# Nanobody substitutions against a Streptomyces CUB domain-containing protein

Target, a CUB domain-containing protein from Streptomyces: MTATAAKTTAVKCKGGCGRTLTSAKSIALGYGPTCARKAGITPAPKKPAPTYRMWKERCGWCVQTEDGRGYYGLAYVSALAFADRFERQGLRRAVGLAT

Starting nanobody (VHH), numbered sequentially along the chain: QVQLVESGGGLVQAGGSLRLSCAASGFISIGALMAWYRQAPGKEREWVAAINNFDGAPRYADSVKGRFTISRDNAKNTVYLQMNSLKPEDTAVYYCNVRQWRPGGTSTDYWGQGTQVTVSA

Predicted structure:
């Protein structure tokens, strides 16, 4: 079931239990969680979470997401607030990058 | 897409004051940094002052602290540089700069045409 159409298409578990799958994860796997575990089926590895960067420049603190949304020259507390917001949205802070 | 127009430059005696304005047209993001730079003849362009559009915290180069004040008027998309206690070494072309995110994932700098400030001894 796609996000746009996530509501209605029923998918039967391939494990033979006859259960109708309702979660997006189970539908993508074709198995309910119990049957997936019994069969040794795991979802494909997740892609790494998207990142953001936070760094200091002469003009103040900067925060930028991987997709390029940027906030430049902030006070430190404002930059921390953006960083916290991004982490609550599932982004992780990039580590070890120069510049 | 963003256009910047500086005004307020001119000739002034040492110890005098000038107020520069930079009117921005087009979209200015909440995360934008609005700044003043200057370039004296034969020198590299140098940063003078900056203010972020979101939190309004001002920043100054050491050479102008206590003498210059950056401010902005959100309703007019205008940033100002009040320059007091001017010295001959403040003589330069002053440029307005906006740095902001743009679609496509990189920041972009927009520059004005510059306004001449000349401080005579």
């Amino acid at each position: 079931m796609t996000a746009t159409a996530a509501k209605t298409t029923a998918v039967k578990c391939k494990g033979g239990c006859g259960r109708t799958l309702t979660s997006a994860k189970s539908i993508a796997l074709g198995y309910g969680p119990t049957c997936a575990r019994k069969a040794g089926i795991t979802p494909a590895p997740k892609k790494p979470a998207p990142t953001y960067r936070m760094w200091k420049e002469r003009c103040g603190w900067c925060v930028q997401t991987e997709d390029g949304r940027g906030y430049y020259g902030l006070a430190y507390v404002s930059a921390l607030a953006f960083a916290d917001r991004f982490e609550r949205q599932g982004l992780r802070r990039a580590v070890g990058l120069a510049t | 897409q963003v256009q910047l127009v500086e005004s307020g430059g001119g000739l002034v005696q040492a110890g005098g004051s000038l107020r520069l304005s930079c009117a921005a047209s087009g979209f200015i993001s909440i995360g934008a940094l609005m700044a003043w730079y200057r370039q004296a003849p034969g020198k590299e362009r140098e940063w003078v002052a900056a203010i972020n559009n979101f939190d309004g915290a001002p920043r100054y180069a050491d050479s102008v602290k206590g003498r210059f004040t950056i401010s902005r008027d959100n309703a007019k998309n205008t940033v100002y540089l009040q320059m007091n206690s001017l010295k001959p070494e403040d003589t330069a072309v002053y440029y307005c700069n906006v740095r902001q995110w743009r679609p496509g994932g990189t920041s972009t700098d927009y520059w004005g045409q510059g306004t001449q400030v000349t401080v005579s001894a």

All structures and binding effects described here, however plausible, were computed rather than measured.

## Ser107Phe

Ser107Phe was judged a loss for predicted binding. In the starting design, which served as the first parent, this CDR3 serine rested against the target's Tyr72. With phenylalanine, the binder could not be placed reliably on the target, suggesting that the site had too little room for a ring. The parent was kept.

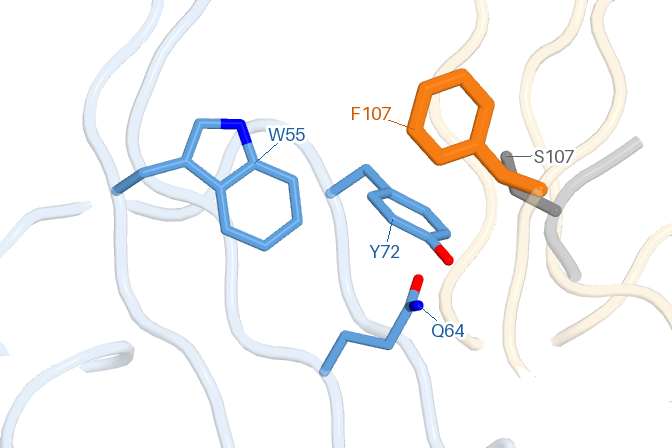
Ser107Phe near target Trp55, Gln64 and Tyr72, with the old side chain in gray, the new one in orange and target residues in blue. Dashes in these pictures mark polar contacts in a single prediction; a bond that most other predictions lack is treated as absent in the text.

## Phe54Thr

For Phe54Thr, the prediction was essentially no change in affinity. Threonine preserved this CDR2 position's contacts with target Leu74 and Phe82, so an aromatic ring seemed dispensable. Nearby, binder Asn52 moved its hydrogen bond from the backbone of target Tyr72 to that of Gly73, and binder Asp55 lost contact with Leu74. The substitution was not adopted.

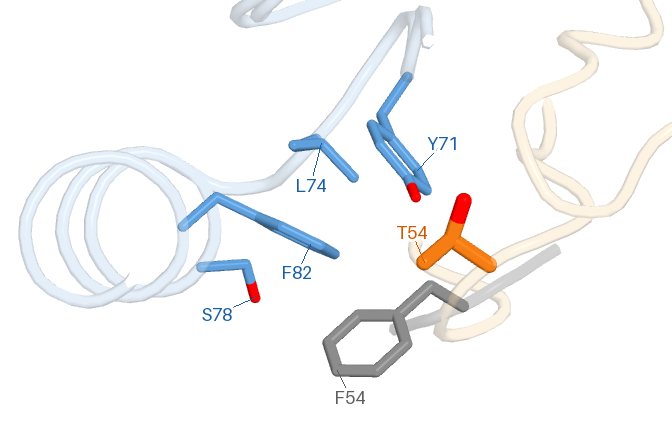
Phe54Thr beside target Tyr71, Leu74, Ser78 and Phe82.

## Ile30Glu

Following Ile30Glu, the nanobody was predicted to bind more strongly. The CDR1 isoleucine had only grazed target Tyr71, whereas glutamate both lay against it and formed a hydrogen bond with it. A carboxylate is a good acceptor for a tyrosine hydroxyl, and that pairing probably explained the gain. This variant became the parent.

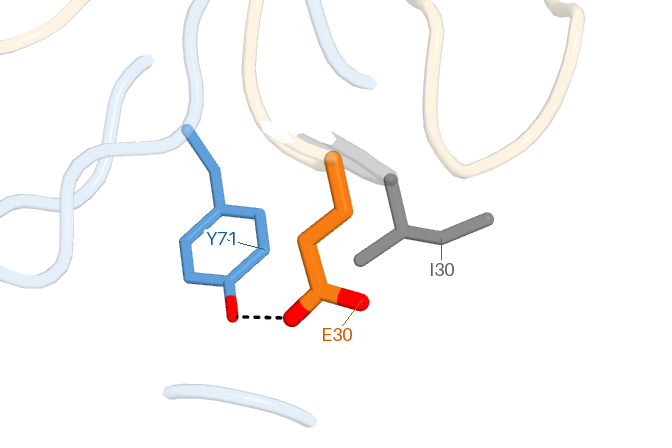
Ile30Glu beside target Tyr71.

## Ser29Tyr

In the Ser29Tyr variant, modelled binding was weaker than in the parent. The CDR1 serine had made only marginal contact with target Gly70, and with tyrosine no dependable complex emerged. The ring may have crowded the interface or disturbed the loop, although so faint an original contact left the cause uncertain. Serine was retained.

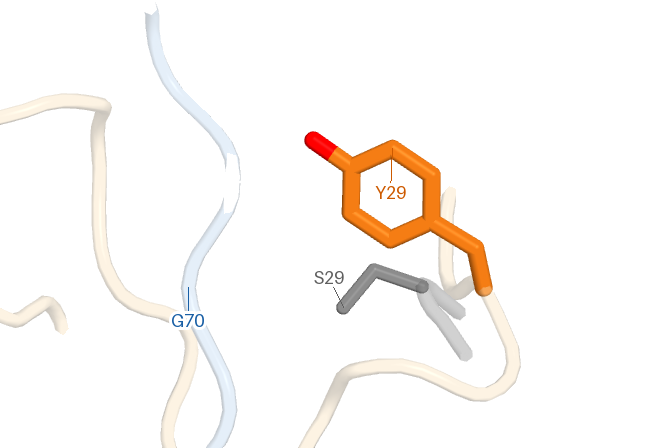
Ser29Tyr near target Gly70, with the variant superimposed on the parent's pose.

## Ser107Leu

The Ser107Leu variant was expected to bind far less tightly than the parent. Like phenylalanine, leucine replaced the serine's contact with target Tyr72 and left the binder without a well-defined binding mode. Since an aromatic and an aliphatic replacement had both fared poorly, this CDR3 position appeared to need a small or polar residue. The parent stood.

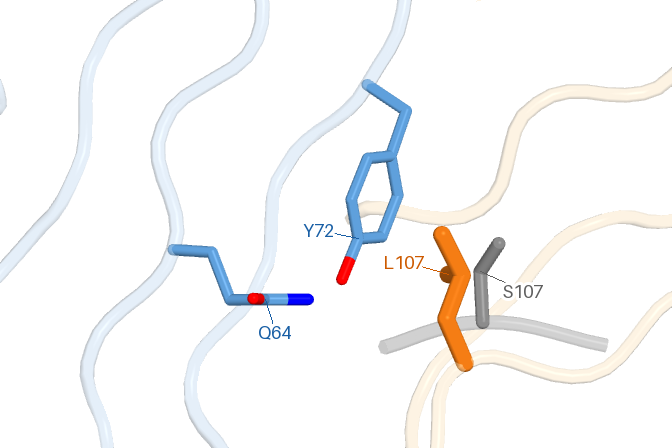
Ser107Leu near target Gln64 and Tyr72.

## Ala57Asn

Ala57Asn appeared to make little difference to predicted binding. The CDR2 alanine had touched target Ala75. Asparagine kept that contact, reached Leu74 and hydrogen-bonded to the backbone of Gly73, while binder Leu33 lost its contact with that glycine. An amide gives up bonds to water when it enters an interface, which may have offset the new interactions. Alanine was kept.

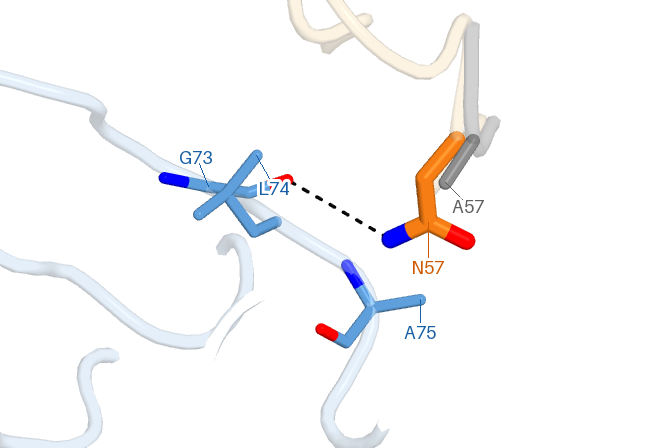
Ala57Asn beside target Gly73, Leu74 and Ala75.

## Glu30Arg

For Glu30Arg, the predicted outcome was a loss of affinity. Glutamate's hydrogen bond and packing with target Tyr71 disappeared, and arginine found no lasting partner. Binder Ala57 also lost touch with target Ala75. A long, positively charged donor was apparently a poor stand-in for the carboxylate acceptor, and Glu30 remained.

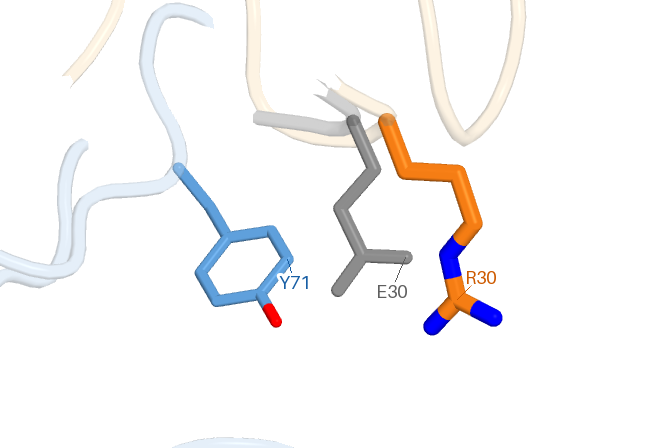
Glu30Arg near target Tyr71.

## Ala32Trp

Following Ala32Trp, computed binding was weaker. Tryptophan only brushed target Tyr72, as the CDR1 alanine had, but the whole binder shifted. In CDR3, Trp101 gained contact with target Trp55, Pro103 met target Asp67, and the Arg102 backbone hydrogen-bonded to target Gln64.

In CDR1, Glu30 stopped packing against target Tyr71, Gly31 lost its backbone hydrogen bond to target Tyr72, and Leu33 left target Gly73. The added bulk seemed to have displaced interactions worth more than those it created. The parent was retained.

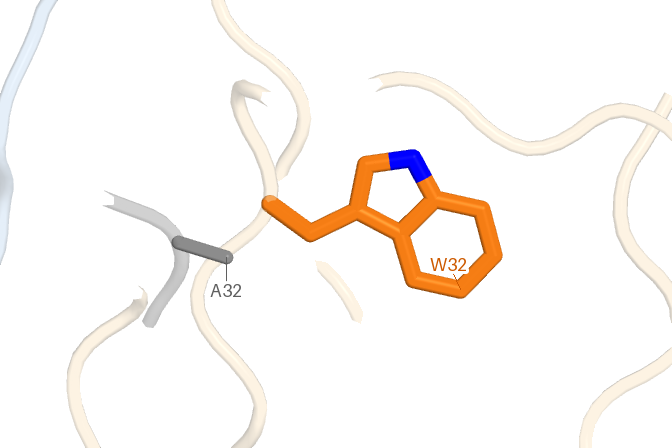
Ala32Trp, with no target residue close enough to be drawn.

## Leu33Asp

In the Leu33Asp variant, the predicted association was much weaker than in the parent. This CDR1 leucine had nestled against target Cys59, Tyr72 and Gly73, and with aspartate the binder had no credible placement. Burying a charge against this largely nonpolar patch would be costly, which probably accounted for the result. Leucine stayed.

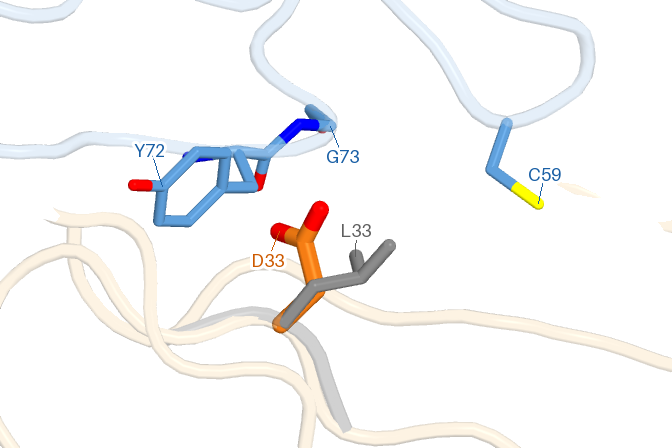
Leu33Asp near target Cys59, Tyr72 and Gly73, with the variant superimposed on the parent's pose.

## Phe54Leu

The Phe54Leu variant was modelled as binding less tightly than the parent. Phenylalanine had spanned target Tyr71, Leu74 and Phe82, but leucine missed Leu74. Its CDR2 neighbours also loosened: Asn52, Asp55 and Ala57 lost packing against target Gly73, Leu74 and Ala75, respectively.

Size alone could not explain this, because the smaller threonine had been tolerated in the earlier parent. Threonine had kept the Leu74 contact, which may have been the important difference. Phe54 was retained.

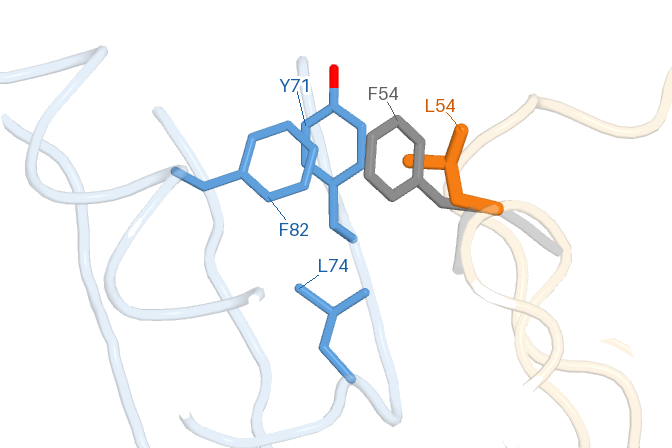
Phe54Leu beside target Tyr71, Leu74 and Phe82.

## Arg59Val

Arg59Val counted as a loss for predicted binding. The CDR2 arginine had lain against target Cys59 and hydrogen-bonded to the backbone of Leu74. Valine, short and without a side-chain donor, merely skimmed target Arg58 and Cys59. Binder Asp55 and Ala57 also lost their packing, suggesting that arginine's reach had helped to seat the loop. The substitution was dropped.

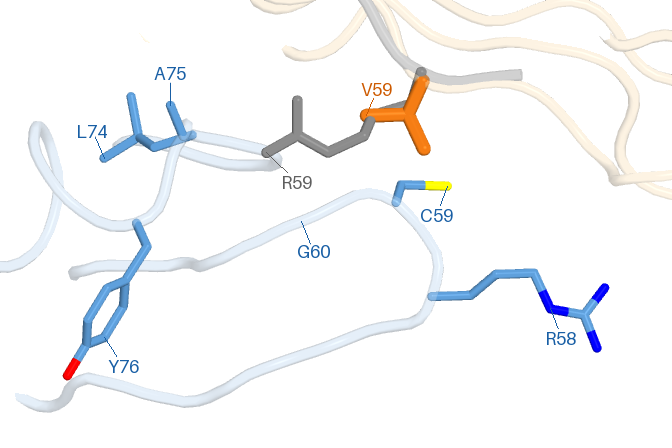
Arg59Val near target Arg58, Cys59, Gly60, Leu74, Ala75 and Tyr76.

## Glu30His

For Glu30His, the calculation pointed to lower affinity. Histidine still leaned on target Tyr71 but did not hydrogen-bond to it. Binder Asp55 lost its contact with target Leu74 and its hydrogen bond to Ser78, and binder Ala57 left target Ala75. Of the four residues examined at position 30, only glutamate formed the Tyr71 hydrogen bond, which likely explained its advantage. It remained in place.

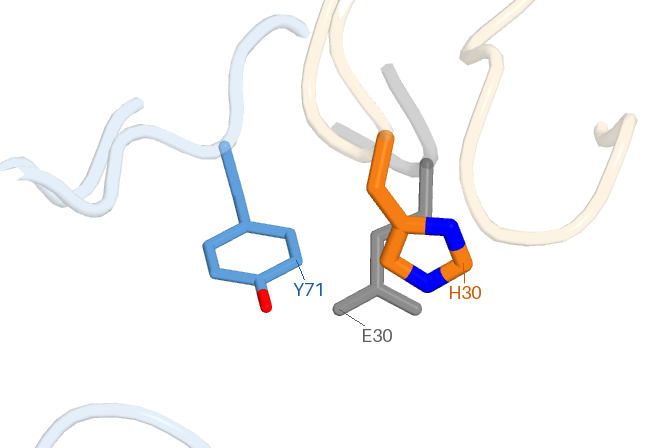
Glu30His beside target Tyr71.

## Gly31Ile

Following Gly31Ile, the nanobody was predicted to bind far more weakly. The CDR1 glycine had formed a main-chain hydrogen bond with the backbone of target Tyr72, and isoleucine left no convincing bound arrangement. Glycine permits close approach and unusual backbone angles, either of which a β-branched side chain could have prevented. The parent was unchanged.

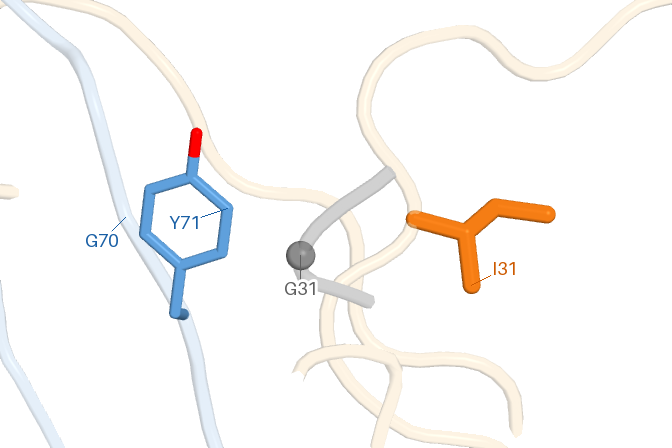
Gly31Ile near target Gly70 and Tyr71, with the variant superimposed on the parent's pose.

## Trp101Pro

In the Trp101Pro variant, predicted binding was stronger than in the parent. The CDR3 tryptophan had covered target Gln64, Gly68 and Gly70, whereas proline sat against Arg69, Gly70 and Tyr72. The rest of the loop gained hydrogen bonds: the backbones of binder Arg102 and Thr106 bonded to target Gln64, and that of binder Gly104 paired with the backbone of target Glu66.

Proline restricts the main chain, and it may have set CDR3 in a shape suited to these bonds. The gain came although binder Leu33 left target Gly73, and binder Asp55 lost its packing on target Leu74 and its hydrogen bond to the Ala75 backbone. This variant became the parent.

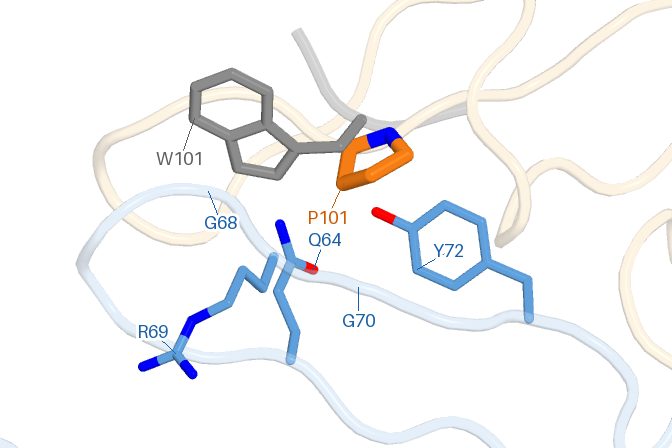
Trp101Pro beside target Gln64, Gly68, Arg69, Gly70 and Tyr72.

## Leu33Thr

The Leu33Thr variant was expected to hold the target less tightly than the parent. Leucine had bridged target Cys59 and Tyr72, but the shorter, more polar threonine touched only Tyr72. Together with the aspartate result, this suggested that the position needed a nonpolar side chain long enough to reach both. Leu33 was kept.

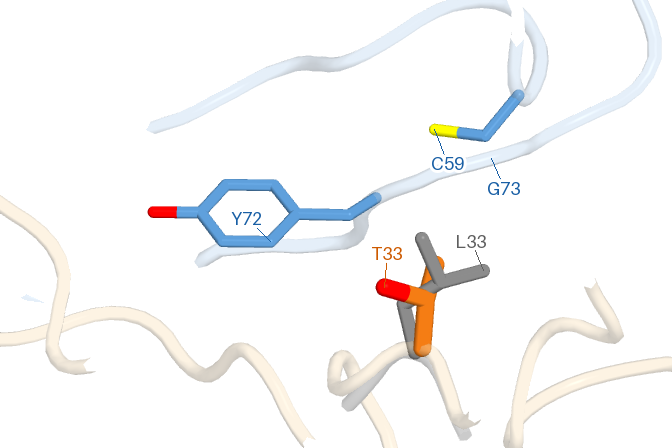
Leu33Thr near target Cys59, Tyr72 and Gly73.

## Gly105Tyr

Gly105Tyr emerged as a gain for predicted binding. The CDR3 glycine had hovered at the edge of target Arg53, Gln64, Thr65 and Glu66. Tyrosine packed against all of these and against Thr51 and Tyr52, forming hydrogen bonds with Thr51 itself and with the backbones of Thr51 and Tyr52. Binder Pro103 also gained contact with target Gly68.

The ring apparently filled vacant space while its hydroxyl reached polar partners beyond. This variant became the parent.

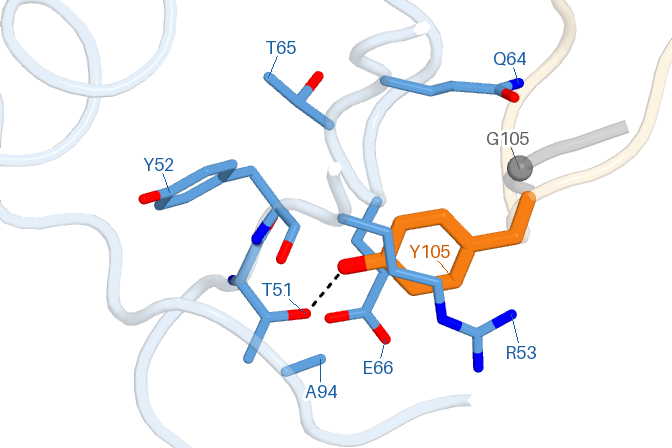
Gly105Tyr beside target Thr51, Tyr52, Arg53, Gln64, Thr65, Glu66 and Ala94.

## Asp55Glu

For Asp55Glu, computed affinity was about unchanged. In this parent, the CDR2 aspartate made only glancing contact with target Leu74, Ala75 and Ser78. The longer glutamate lay against Leu74 and hydrogen-bonded to Ser78 and the Ala75 backbone, while binder Arg59 gained a hydrogen bond to the backbone of target Cys59. Why these additions brought no clear benefit was not evident from the contacts. Aspartate was retained.

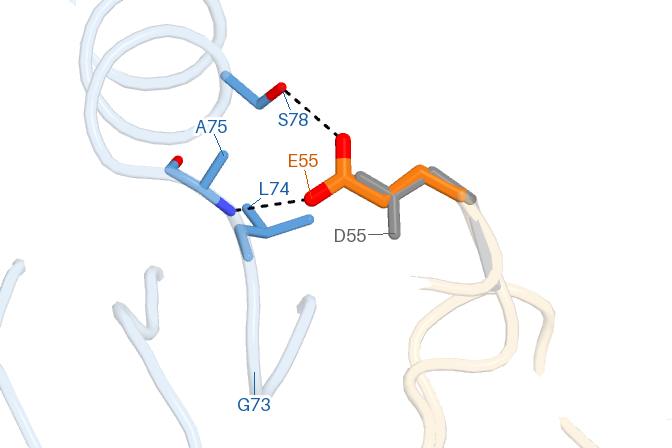
Asp55Glu beside target Gly73, Leu74, Ala75 and Ser78.

## Ala57Asn in the Tyr105 parent

Following Ala57Asn, the nanobody was predicted to bind about as strongly as before. Alanine had scarcely reached target Gly73, whereas asparagine hydrogen-bonded to the backbones of Gly73 and Leu74 and packed against Leu74 and Ala75. Binder Asp55 also regained its Leu74 contact and Ala75 backbone bond. As in the earlier parent, the new polar contacts may only have repaid the loss of bound water. The substitution was not adopted.

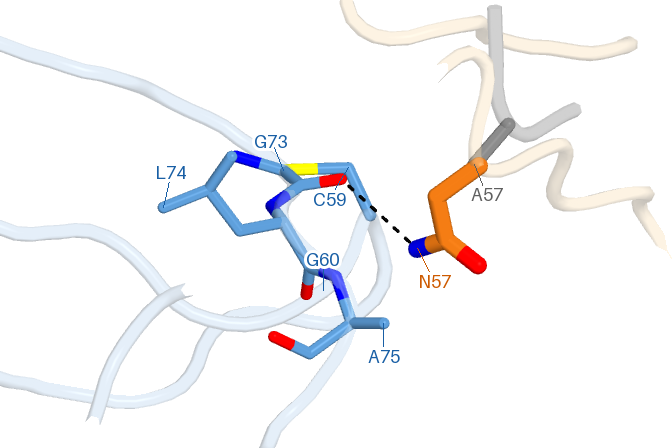
Ala57Asn near target Cys59, Gly60, Gly73, Leu74 and Ala75.

## What this target wants from a binder

The best design was Ile30Glu+Trp101Pro+Gly105Tyr. It was predicted to bind far better than the starting nanobody, although its modelled interface was only moderately certain.

Final sequence: QVQLVESGGGLVQAGGSLRLSCAASGFISEGALMAWYRQAPGKEREWVAAINNFDGAPRYADSVKGRFTISRDNAKNTVYLQMNSLKPEDTAVYYCNVRQPRPGYTSTDYWGQGTQVTVSA

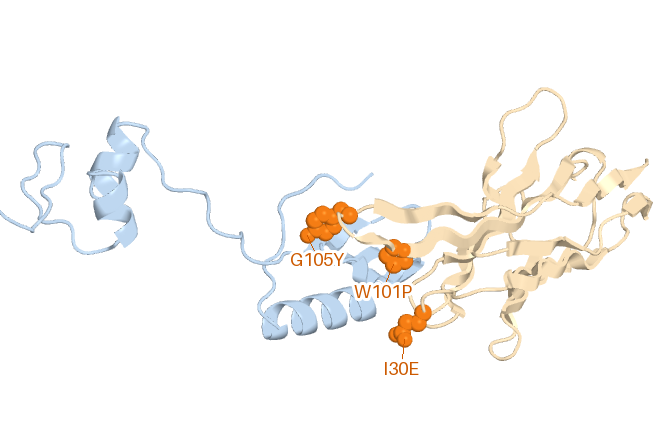
The final complex, with the target in pale blue, the binder in pale orange and the side chains that differ from the start as orange spheres.

In CDR1, the predictions favored a close fit along target Tyr71 and Tyr72: glutamate at 30 to hydrogen-bond with Tyr71, glycine at 31 for backbone pairing with Tyr72, and nonpolar leucine at 33 to bridge Cys59 and Tyr72. In CDR3, they favored proline at 101, with the following loop's backbone bonded to target Gln64 and Glu66, and tyrosine at 105 to extend the interface to target Thr51 and Tyr52.

In CDR2, they favored a residue at 54 that kept contact with target Leu74 and Phe82, and a long arginine at 59 against target Cys59. Binder Trp47 packed against target Arg58, binder Asn52 bonded to the Tyr72 backbone, and binder Arg99 formed a salt bridge with target Glu57, but none of these was tested by substitution.

The predictions argued against bulky side chains at binder positions 29, 31, 32 and 107, arginine or histidine at 30, short polar or charged residues at 33, leucine at 54 and valine at 59. Extra hydrogen bonds from positions 55 and 57 were tolerated but offered no clear gain in predicted affinity.